User: The target is plasmid stabilization system protein ParE, from Hyphomicrobiales.

Target sequence: MVQVTVAATADADTASILSDLETKAGKATAARYNSLFESVYDRLADYPDSGPLRQALGPNIRIGIVPPYIIIYRHVAADDTVTILRIVHGRREIASRLLGDRS

Starting antibody Fv, numbered sequentially along each chain: VH: QVQLVQSGAEVKKPGSSVKVSCKASGGSSDTYVVSWVRQAPGQGLEYLGWIYPGNDSTKYNEKFKGRVTITADKSTSTAYMELSSLRSEDTAVYYCAREDLDEFFSGRFEYWGQGTMVTVSS VL: DVVMTQSPLSLPVTLGQPASISCRSSQSLLSSRGINRLYWFQQRPGQSPRRLIYKASNRDSGVPDRFSGSGSGTDFTLKISRVEAEDVGVYYCMQSFQNPPTFGQGTKLEIK

Modelled complex:
Amino acid sequence: MVQVTVAATADADTASILSDLETKAGKATAARYNSLFESVYDRLADYPDSGPLRQALGPNIRIGIVPPYIIIYRHVAADDTVTILRIVHGRREIASRLLGDRS
Amino acid sequence: QVQLVQSGAEVKKPGSSVKVSCKASGGSSDTYVVSWVRQAPGQGLEYLGWIYPGNDSTKYNEKFKGRVTITADKSTSTAYMELSSLRSEDTAVYYCAREDLDEFFSGRFEYWGQGTMVTVSS
Amino acid sequence: DVVMTQSPLSLPVTLGQPASISCRSSQSLLSSRGINRLYWFQQRPGQSPRRLIYKASNRDSGVPDRFSGSGSGTDFTLKISRVEAEDVGVYYCMQSFQNPPTFGQGTKLEIK
């Protein structure tokens, strides 16, 4: 099975997103979005290459979508791993520097 | 609601090949996986492999690698499974199964076709 | 391959009584994210399989609430609180934790 890990940056993004959702829309909405993110991670464990490539962001970078959010992840086939790198609002400009320590 | 309709029953001789089709109707997702599973008479279920038509990636059960080929035609929403070098042990009902890869993804083998009986006899 | 072992293999049940089917895996099916990658399928006589339960405990749409799944790690259970005539068939557990997905041997439920 592909191993799906969530990078510290993505954990921080998640915490920020869920805190904002709780404030604006309540605990039930925040919990629902957390479930939606986890559902994408579970899907990627089965089908790591199902997300479209975004080569402008770097090698092996793909995206998953939970509207209005975009999950940025990397799949390295040789390591059989998926790393969830960031979760961003879809209107945010996305560039390679967003992917943290690697840039 | 996704419905999967498979091609009809086949009688084949040992050493030949069979190609079973699985056509989807209904459903709203453009992103999905089709898997193939078989069941020999009176036996349990055995996985063969899957295809993701979005990029034609496939994964096969190593037991069948070299004999099974899974393909898809996105324009007709049809997946195919071809099994070559048939033996009597390949006599089984062959099922396709599908799940959509949208935000409502619930897991594997969500919808099943009606099955296709393949009989291999001399 | 992950070995899935079901018990019992034959389950005669009196109509209206509860039924319980056990499924054990040769390794844990619990992902690092806390998901048990275990499924239950029903195959009625002469029909294709139908998914009943996904991820150990979630009922599919249209599955009666008399069906429930439970368990974690290596031990899982499918329960039918009150067996009806339409429940006759073979029940399979399946793991998707490692490729290839593998099924249990099946449990044949019959009305005695």
């Amino acid at each position: 099975m592909v191993q799906v890990t969530v990078a510290a940056t993505a954990d921080a993004d998640t915490a920020s997103i869920l805190s904002d959702l709780e404030t604006k829309a309540g605990k039930a909405t925040a919990a629902r979005y957390n479930s939606l993110f986890e559902s994408v991670y579970d899907r990627l464990a089965d089908y790591p290459d199902s997300g479209p490539l975004r080569q402008a962001l770097g090698p092996n970078i793909r995206i998953g979508i939970v509207p209005p959010y975009i999950i940025i992840y990397r799949h390295v086939a040789a390591d059989d791993t998926v790393t969830i790198l960031r979760i961003v609002h879809g209107r945010r400009e996305i560039a390679s520097r967003l992917l943290g320590d690697r840039s | 609601q996704v419905q999967l309709v498979q091609s009809g029953a086949e009688v084949k001789k040992p050493g030949s090949s069979v190609k079973v089709s699985c056509k989807a109707s209904g459903g709203s997702s453009d992103t999905y996986v089709v898997s193939w599973v078989r069941q020999a008479p009176g036996q349990g279920l055995e996985y063969l492999g899957w295809i993701y038509p979005g990029n034609d990636s496939t994964k096969y059960n190593e037991k069948f690698k070299g004999r099974v080929t899974i393909t898809a035609d996105k324009s007709t929403s049809t997946a195919y499974m071809e099994l070559s070098s048939l033996r009597s042990e390949d006599t089984a009902v062959y099922y396709c199964a599908r799940e959509d890869l949208d935000e409502f993804f619930s897991g594997r083998f969500e919808y099943w076709g009606q099955g296709t009986m393949v009989t291999v006899s001399s | 391959d992950v070995v899935m072992t079901q018990s019992p293999l034959s389950l005669p049940v009196t109509l209206g009584q509860p039924a319980s089917i056990s499924c054990r895996s040769s390794q844990s099916l619990l992902s690092s994210r806390g998901i048990n990658r275990l499924y239950w399928f029903q195959q009625r006589p002469g029909q294709s399989p139908r998914r009943l339960i996904y991820k150990a405990s979630n009922r599919d749409s249209g599955v009666p609430d008399r069906f429930s799944g439970s368990g974690s790690g290596t031990d899982f259970t499918l329960k039918i609180s009150r067996v009806e005539a339409e429940d006759v068939g073979v029940y399979y557990c399946m793991q998707s934790f490692q490729n290839p997905p593998t099924f249990g041997q099946g449990t044949k439920l019959e009305i005695k």

Advisor: All the structures and binding effects here come from computation, not measurement.

User: Light Ser32 in CDR-L1 only grazes target Val4. What does Ser32→Leu do?

Advisor: It is predicted to be harmless but no help, so the start remains the running best. Leucine rests against target Gln3 and hydrogen-bonds to it through its own backbone, apparently adding little.

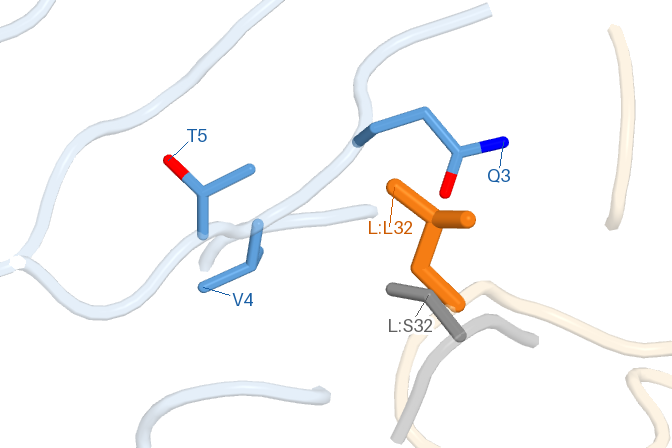
Light Ser32→Leu near target Gln3, Val4 and Thr5, with the old side chain gray, the new one orange and target residues blue. Each close-up shows one of several predicted models, with close polar atoms joined by dashes; the description keeps to bonds found in a majority of the models.

User: Heavy Trp50 in CDR-H2 lies against target Tyr47. What about Trp50→Tyr?

Advisor: The score is about level, and tryptophan stays. Tyrosine also meets target Tyr47, suggesting that either aromatic ring can supply this contact.

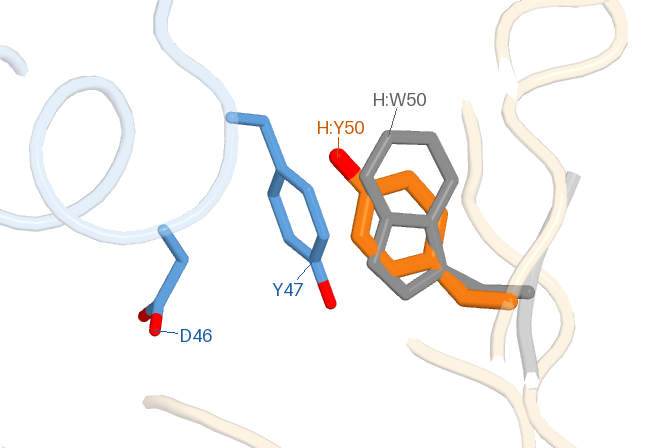
Heavy Trp50→Tyr beside target Asp46 and Tyr47.

User: Back at light Ser32, with its faint touch on target Val4, how does Ser32→Asn fare?

Advisor: This variant is superior by the score and becomes the running best. Asparagine packs against target Gln3 and hydrogen-bonds both to it and to the target Val4 backbone. Heavy Phe104 also gains contact with target Leu36. The amide probably suits this strand because it offers side-chain hydrogen bonds, which leucine cannot, with more reach than serine.

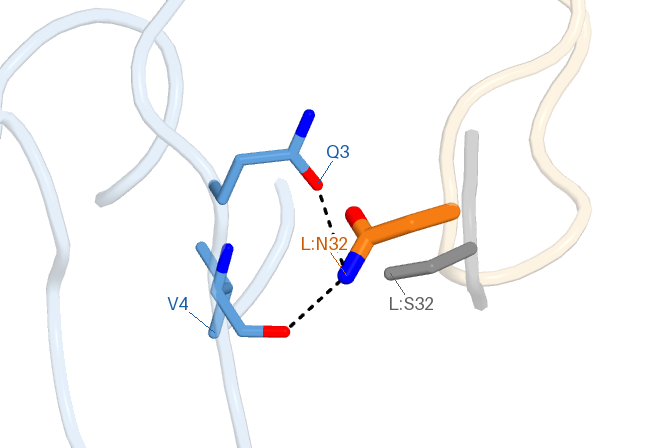
Light Ser32→Asn with target Gln3 and Val4.

User: Heavy Phe104 in CDR-H3 now leans on target Leu36. What happens with Phe104→Met?

Advisor: Little changes by the score, so phenylalanine is kept. Methionine gives up that contact and merely brushes target Ser39, which implies that the packing on target Leu36 contributes little.

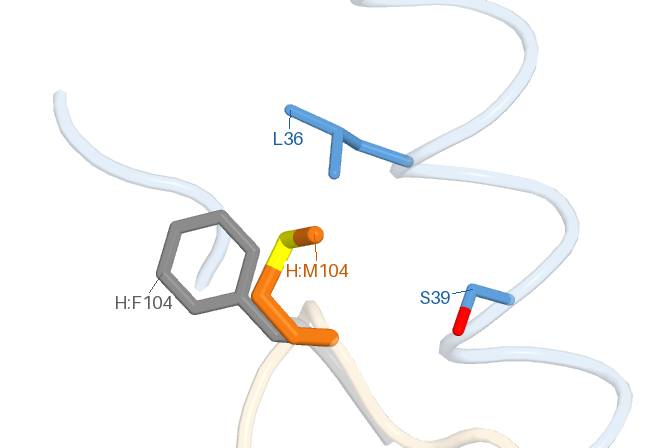
Heavy Phe104→Met near target Leu36 and Ser39.

User: Light Ser96 in CDR-L3 hardly reaches target Asp46. And Ser96→His?

Advisor: The prediction is neutral, and serine remains. Histidine hydrogen-bonds to target Asp46, but heavy Arg108 loses its salt bridge to that residue, and heavy Phe105 loses its backbone hydrogen bond to target Ser39. The gain and losses may cancel.

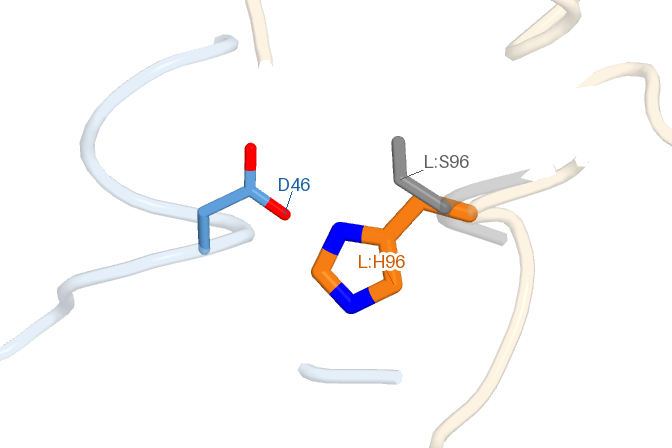
Light Ser96→His beside target Asp46.

User: Heavy Asp102 in CDR-H3 has a glancing contact with target Arg43. How does Asp102→Ile compare?

Advisor: It roughly ties with the running best and is not adopted. The isoleucine backbone hydrogen-bonds to target Arg43, while light Arg33 comes away from target Val4. The acidic side chain seems dispensable here.

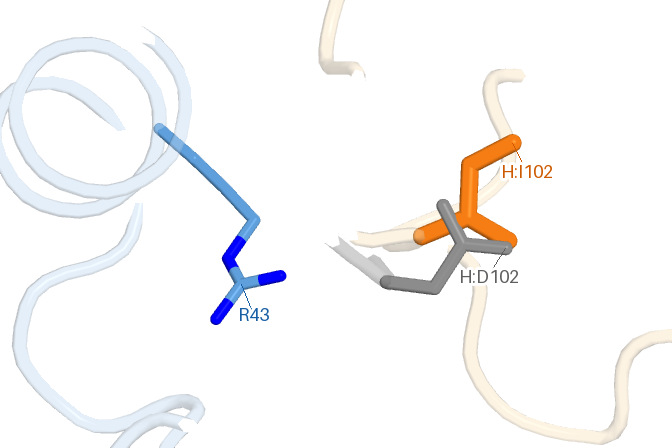
Heavy Asp102→Ile near target Arg43.

User: Heavy Val33 in CDR-H1 sits against target Tyr47. What is predicted for Val33→Asp?

Advisor: It is predicted to be very harmful, so valine stays. Aspartate still contacts target Tyr47 and even hydrogen-bonds to it. The likely cost is stripping water from a charge placed against the ring, with acidic heavy Glu99 already on the same tyrosine. A new hydrogen bond need not repay that.

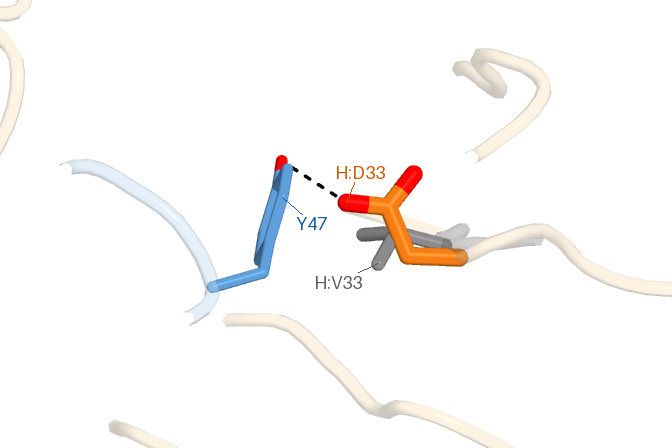
Heavy Val33→Asp with target Tyr47.

User: Heavy Glu99 in CDR-H3 both touches and hydrogen-bonds to target Tyr47. What does Glu99→Met do?

Advisor: By the score it is far inferior, and glutamate is retained. Methionine keeps the packing without the hydrogen bond. Heavy Arg108 also lets go of target Tyr47, and heavy Phe105 of target Arg43. New contacts, from heavy Phe104 to target Pro67 and between the backbones of light Phe97 and target Met1, do not compensate. The carboxylate probably organizes a polar network around the tyrosine.

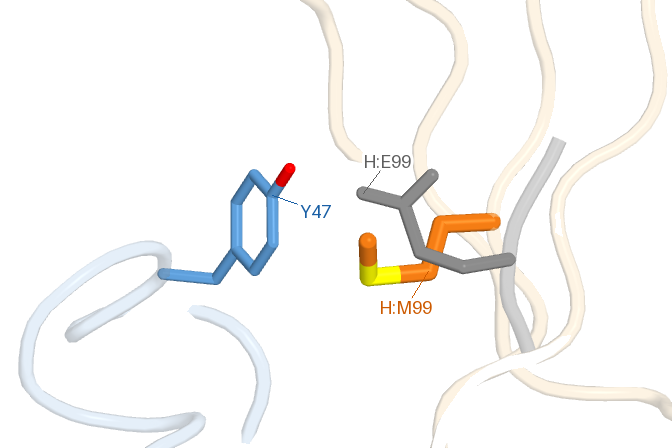
Heavy Glu99→Met beside target Tyr47.

User: Heavy Phe105 in CDR-H3 packs against target Arg43 and Tyr47, and its backbone hydrogen-bonds to target Ser39. What about Phe105→Tyr?

Advisor: This substitution is predicted to be helpful and joins light Asn32 in the running best. Tyrosine spreads across target Asp42, Arg43, Asp46 and Tyr47, with a hydrogen bond to Asp46. The bond to target Ser39 goes, as does the salt bridge from heavy Arg108 to target Asp46. The added hydroxyl plausibly suits this acidic helix face while the ring preserves the packing.

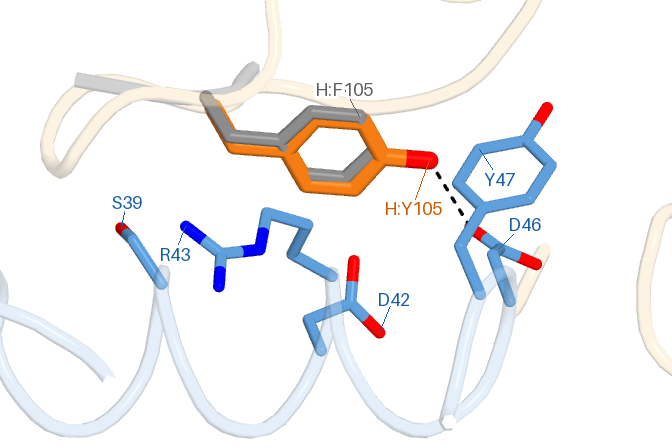
Heavy Phe105→Tyr among target Ser39, Asp42, Arg43, Asp46 and Tyr47.

User: Heavy Glu103 in CDR-H3 rests on target Val66 and Pro67. How does Glu103→Ile do?

Advisor: It comes out about even, leaving glutamate in place. Isoleucine contacts target Leu36 and Val66, and its backbone hydrogen-bonds to target Ser39. Matching this nonpolar patch seems only to trade one set of contacts for another.

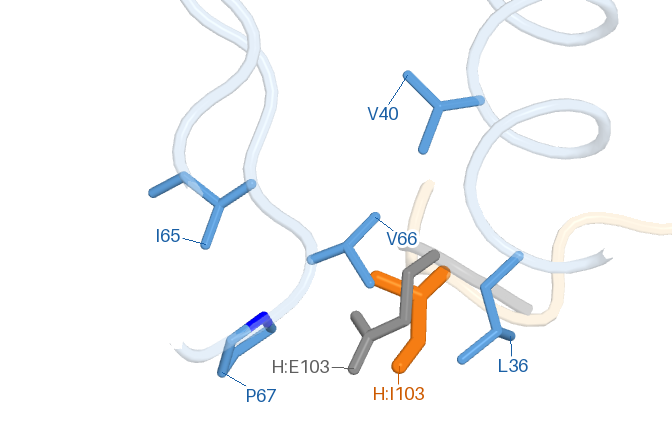
Heavy Glu103→Ile near target Leu36, Val66 and Pro67.

User: With heavy Tyr105 present, heavy Glu99 still packs and hydrogen-bonds with target Tyr47. What does Glu99→Met do in this setting?

Advisor: Again it is predicted to be very harmful and is dropped. Methionine offers target Tyr47 only packing. Heavy Tyr105 loses target Asp42 and Arg43, and heavy Glu103 loses target Val66, although heavy Phe104 reaches target Pro67. Removing the polar anchor appears to unsettle the surrounding loop.

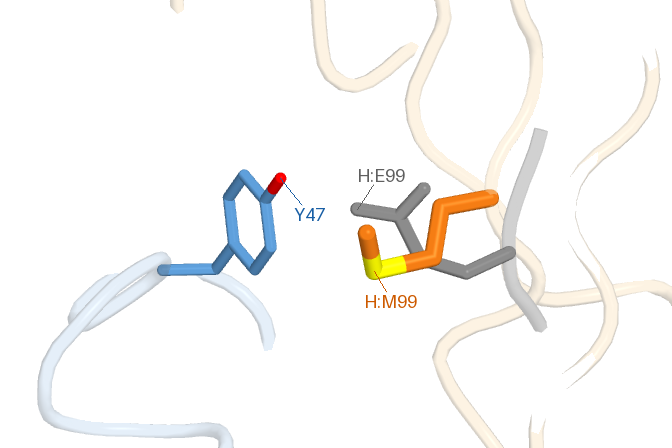
Heavy Glu99→Met with target Tyr47.

User: Heavy Tyr105 covers target Asp42, Arg43, Asp46 and Tyr47, hydrogen-bonding to Asp46. And Tyr105→His?

Advisor: That variant is inferior by the score, so tyrosine stays. Histidine holds only target Arg43. Heavy Arg108 regains its salt bridge to target Asp46, but heavy Glu103, heavy Phe104 and light Asn32 all lose packing. The smaller ring probably cannot span the helix face.

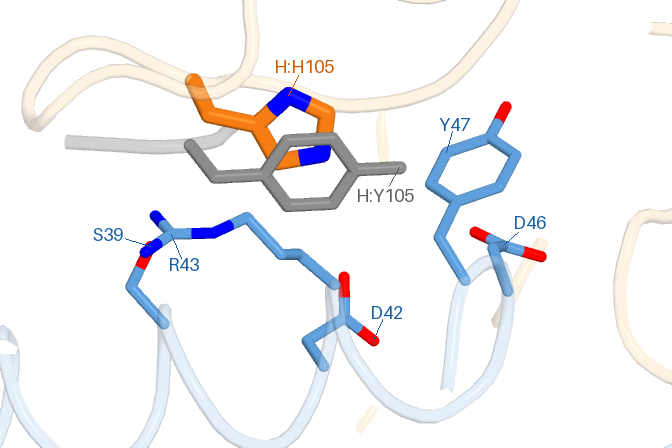
Heavy Tyr105→His among target Ser39, Asp42, Arg43, Asp46 and Tyr47.

User: Returning to heavy Glu103, on target Val66 and Pro67, what comes of Glu103→Asp?

Advisor: It is predicted to be harmless, without displacing the running best. The shorter residue leaves that patch and makes a backbone hydrogen bond to target Arg43, while heavy Arg108, light Asn32 and light Arg33 shed some packing. Taken with isoleucine, this suggests a tolerant position.

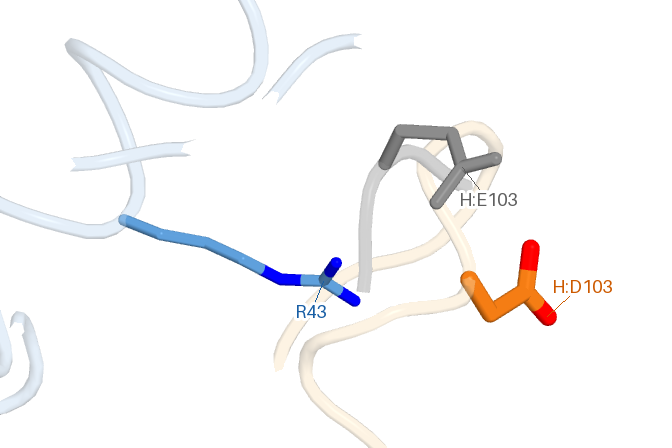
Heavy Glu103→Asp near target Arg43, with the old binder superimposed on the new pose.

User: Heavy Leu101 in CDR-H3 touches target Arg43 and Tyr47, with a backbone hydrogen bond to Arg43. What about Leu101→Phe?

Advisor: The score hardly separates them, and leucine is kept. Phenylalanine extends the packing to target Ser50 but loses the hydrogen bond. Heavy Phe104 and Tyr105 pick up target Ser39 as heavy Glu103 leaves target Val66. The loop seems to accommodate the bulk without profiting from it.

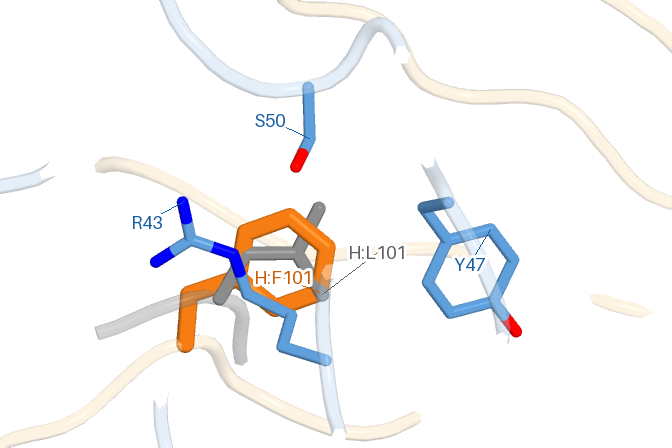
Heavy Leu101→Phe beside target Arg43, Tyr47 and Ser50.

User: Light Lys55 in CDR-L2 lies against target Asp42 in a salt bridge. How does Lys55→Leu fare?

Advisor: The substitution is predicted to be harmless, though it is not carried forward. Leucine scarcely meets target Asp42, and light Arg37 loses its salt bridge there too. The contacts do not explain why this costs so little.

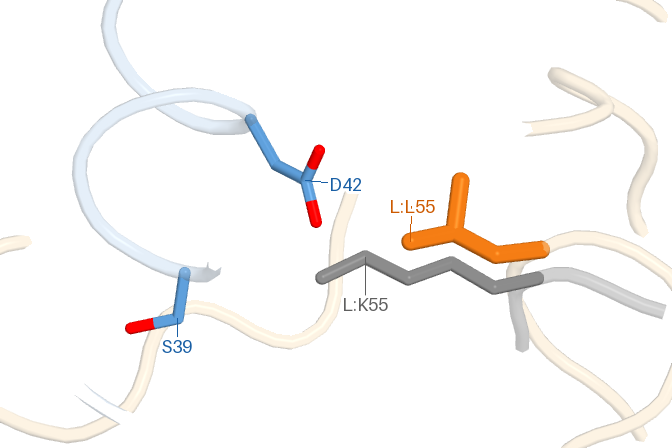
Light Lys55→Leu near target Ser39 and Asp42.

User: Heavy Ser57 in CDR-H2 has no consistent contact with the target. What happens with Ser57→Gln?

Advisor: The result is superior by the score, and glutamine enters the running best. It only skims target Asp49. Its longer polar side chain may help at the rim, but so faint a contact leaves the gain largely unexplained.

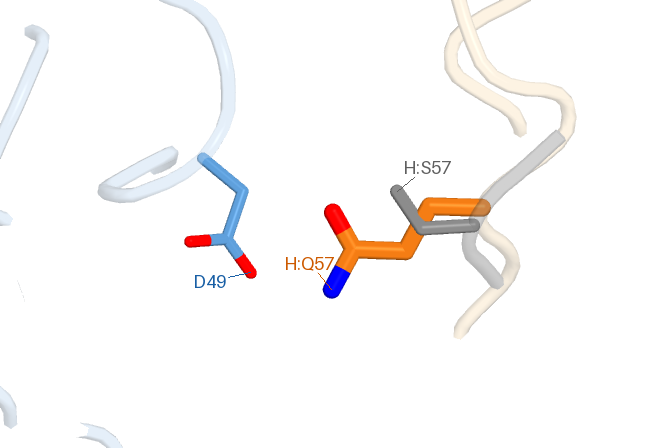
Heavy Ser57→Gln near target Asp49.

User: Light Ile35 in CDR-L1 just brushes target Asp42. And Ile35→Val?

Advisor: No real change is predicted, so isoleucine remains. Valine settles against target Asp42, but a small nonpolar group presumably gains little from an acidic neighbor.

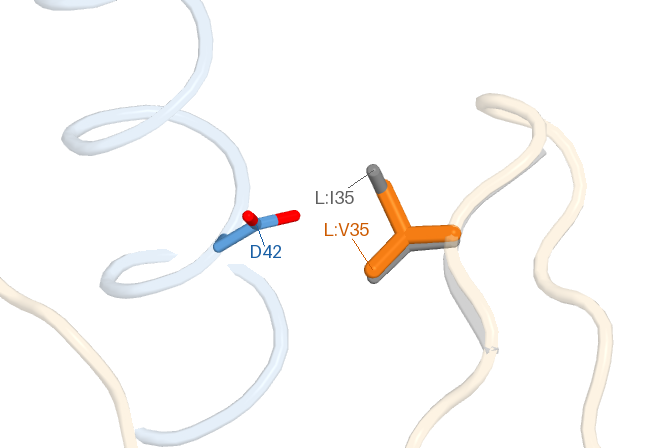
Light Ile35→Val beside target Asp42.

User: Heavy Glu99 retains its packing and hydrogen bond with target Tyr47. What does Glu99→Asp do?

Advisor: It is predicted to be harmless, with no advantage over glutamate, which stays. Aspartate preserves both interactions, while heavy Arg108 gains packing on target Asp46 and heavy Glu103 loses target Pro67. Set against methionine, this suggests that the carboxylate matters more than side-chain length.

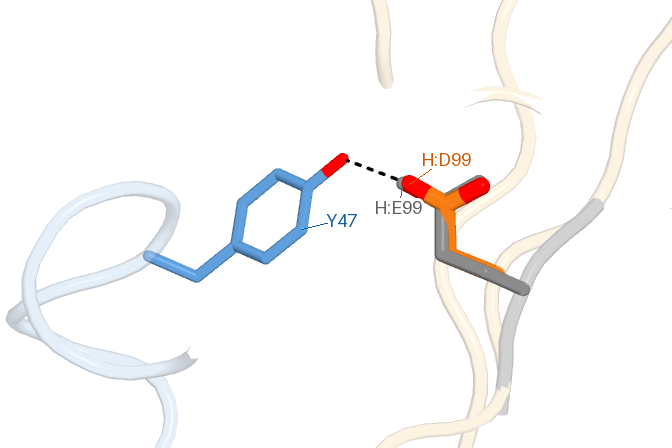
Heavy Glu99→Asp with target Tyr47.

User: Which design is best overall?

Advisor: It carries light Ser32→Asn + heavy Phe105→Tyr + heavy Ser57→Gln. It is far superior to the start by the score, and its interface is predicted with confidence.

Final sequences: VH: QVQLVQSGAEVKKPGSSVKVSCKASGGSSDTYVVSWVRQAPGQGLEYLGWIYPGNDQTKYNEKFKGRVTITADKSTSTAYMELSSLRSEDTAVYYCAREDLDEFYSGRFEYWGQGTMVTVSS VL: DVVMTQSPLSLPVTLGQPASISCRSSQSLLSNRGINRLYWFQQRPGQSPRRLIYKASNRDSGVPDRFSGSGSGTDFTLKISRVEAEDVGVYYCMQSFQNPPTFGQGTKLEIK

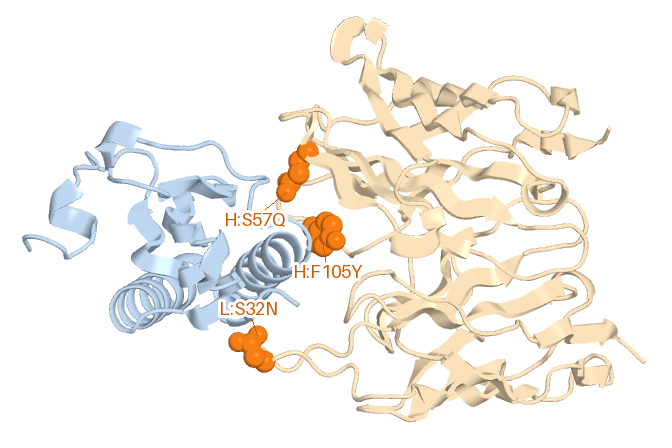
The whole final complex, with the target pale blue, the binder pale orange and side chains that differ from the start as orange spheres.

User: What does this target want from a binder?

Advisor: The predictions favor an interface centered on target Tyr47 and the adjoining helix. Around that tyrosine, they prefer a small nonpolar residue at heavy 33 and a hydrogen-bonding carboxylate at heavy 99, and accept tryptophan or tyrosine at heavy 50. At heavy 105 they favor tyrosine, which spans the helix face and bonds to target Asp46. Toward the edges they favor neutral amides: asparagine at light 32 against target Gln3 and Val4, and glutamine at heavy 57 near target Asp49.

Heavy 101 to 104 and light 35, 55 and 96 tolerate the substitutions tried, without predicted benefit. The predictions argue against an acid at heavy 33, a nonpolar replacement for the carboxylate at heavy 99, and a smaller ring at heavy 105.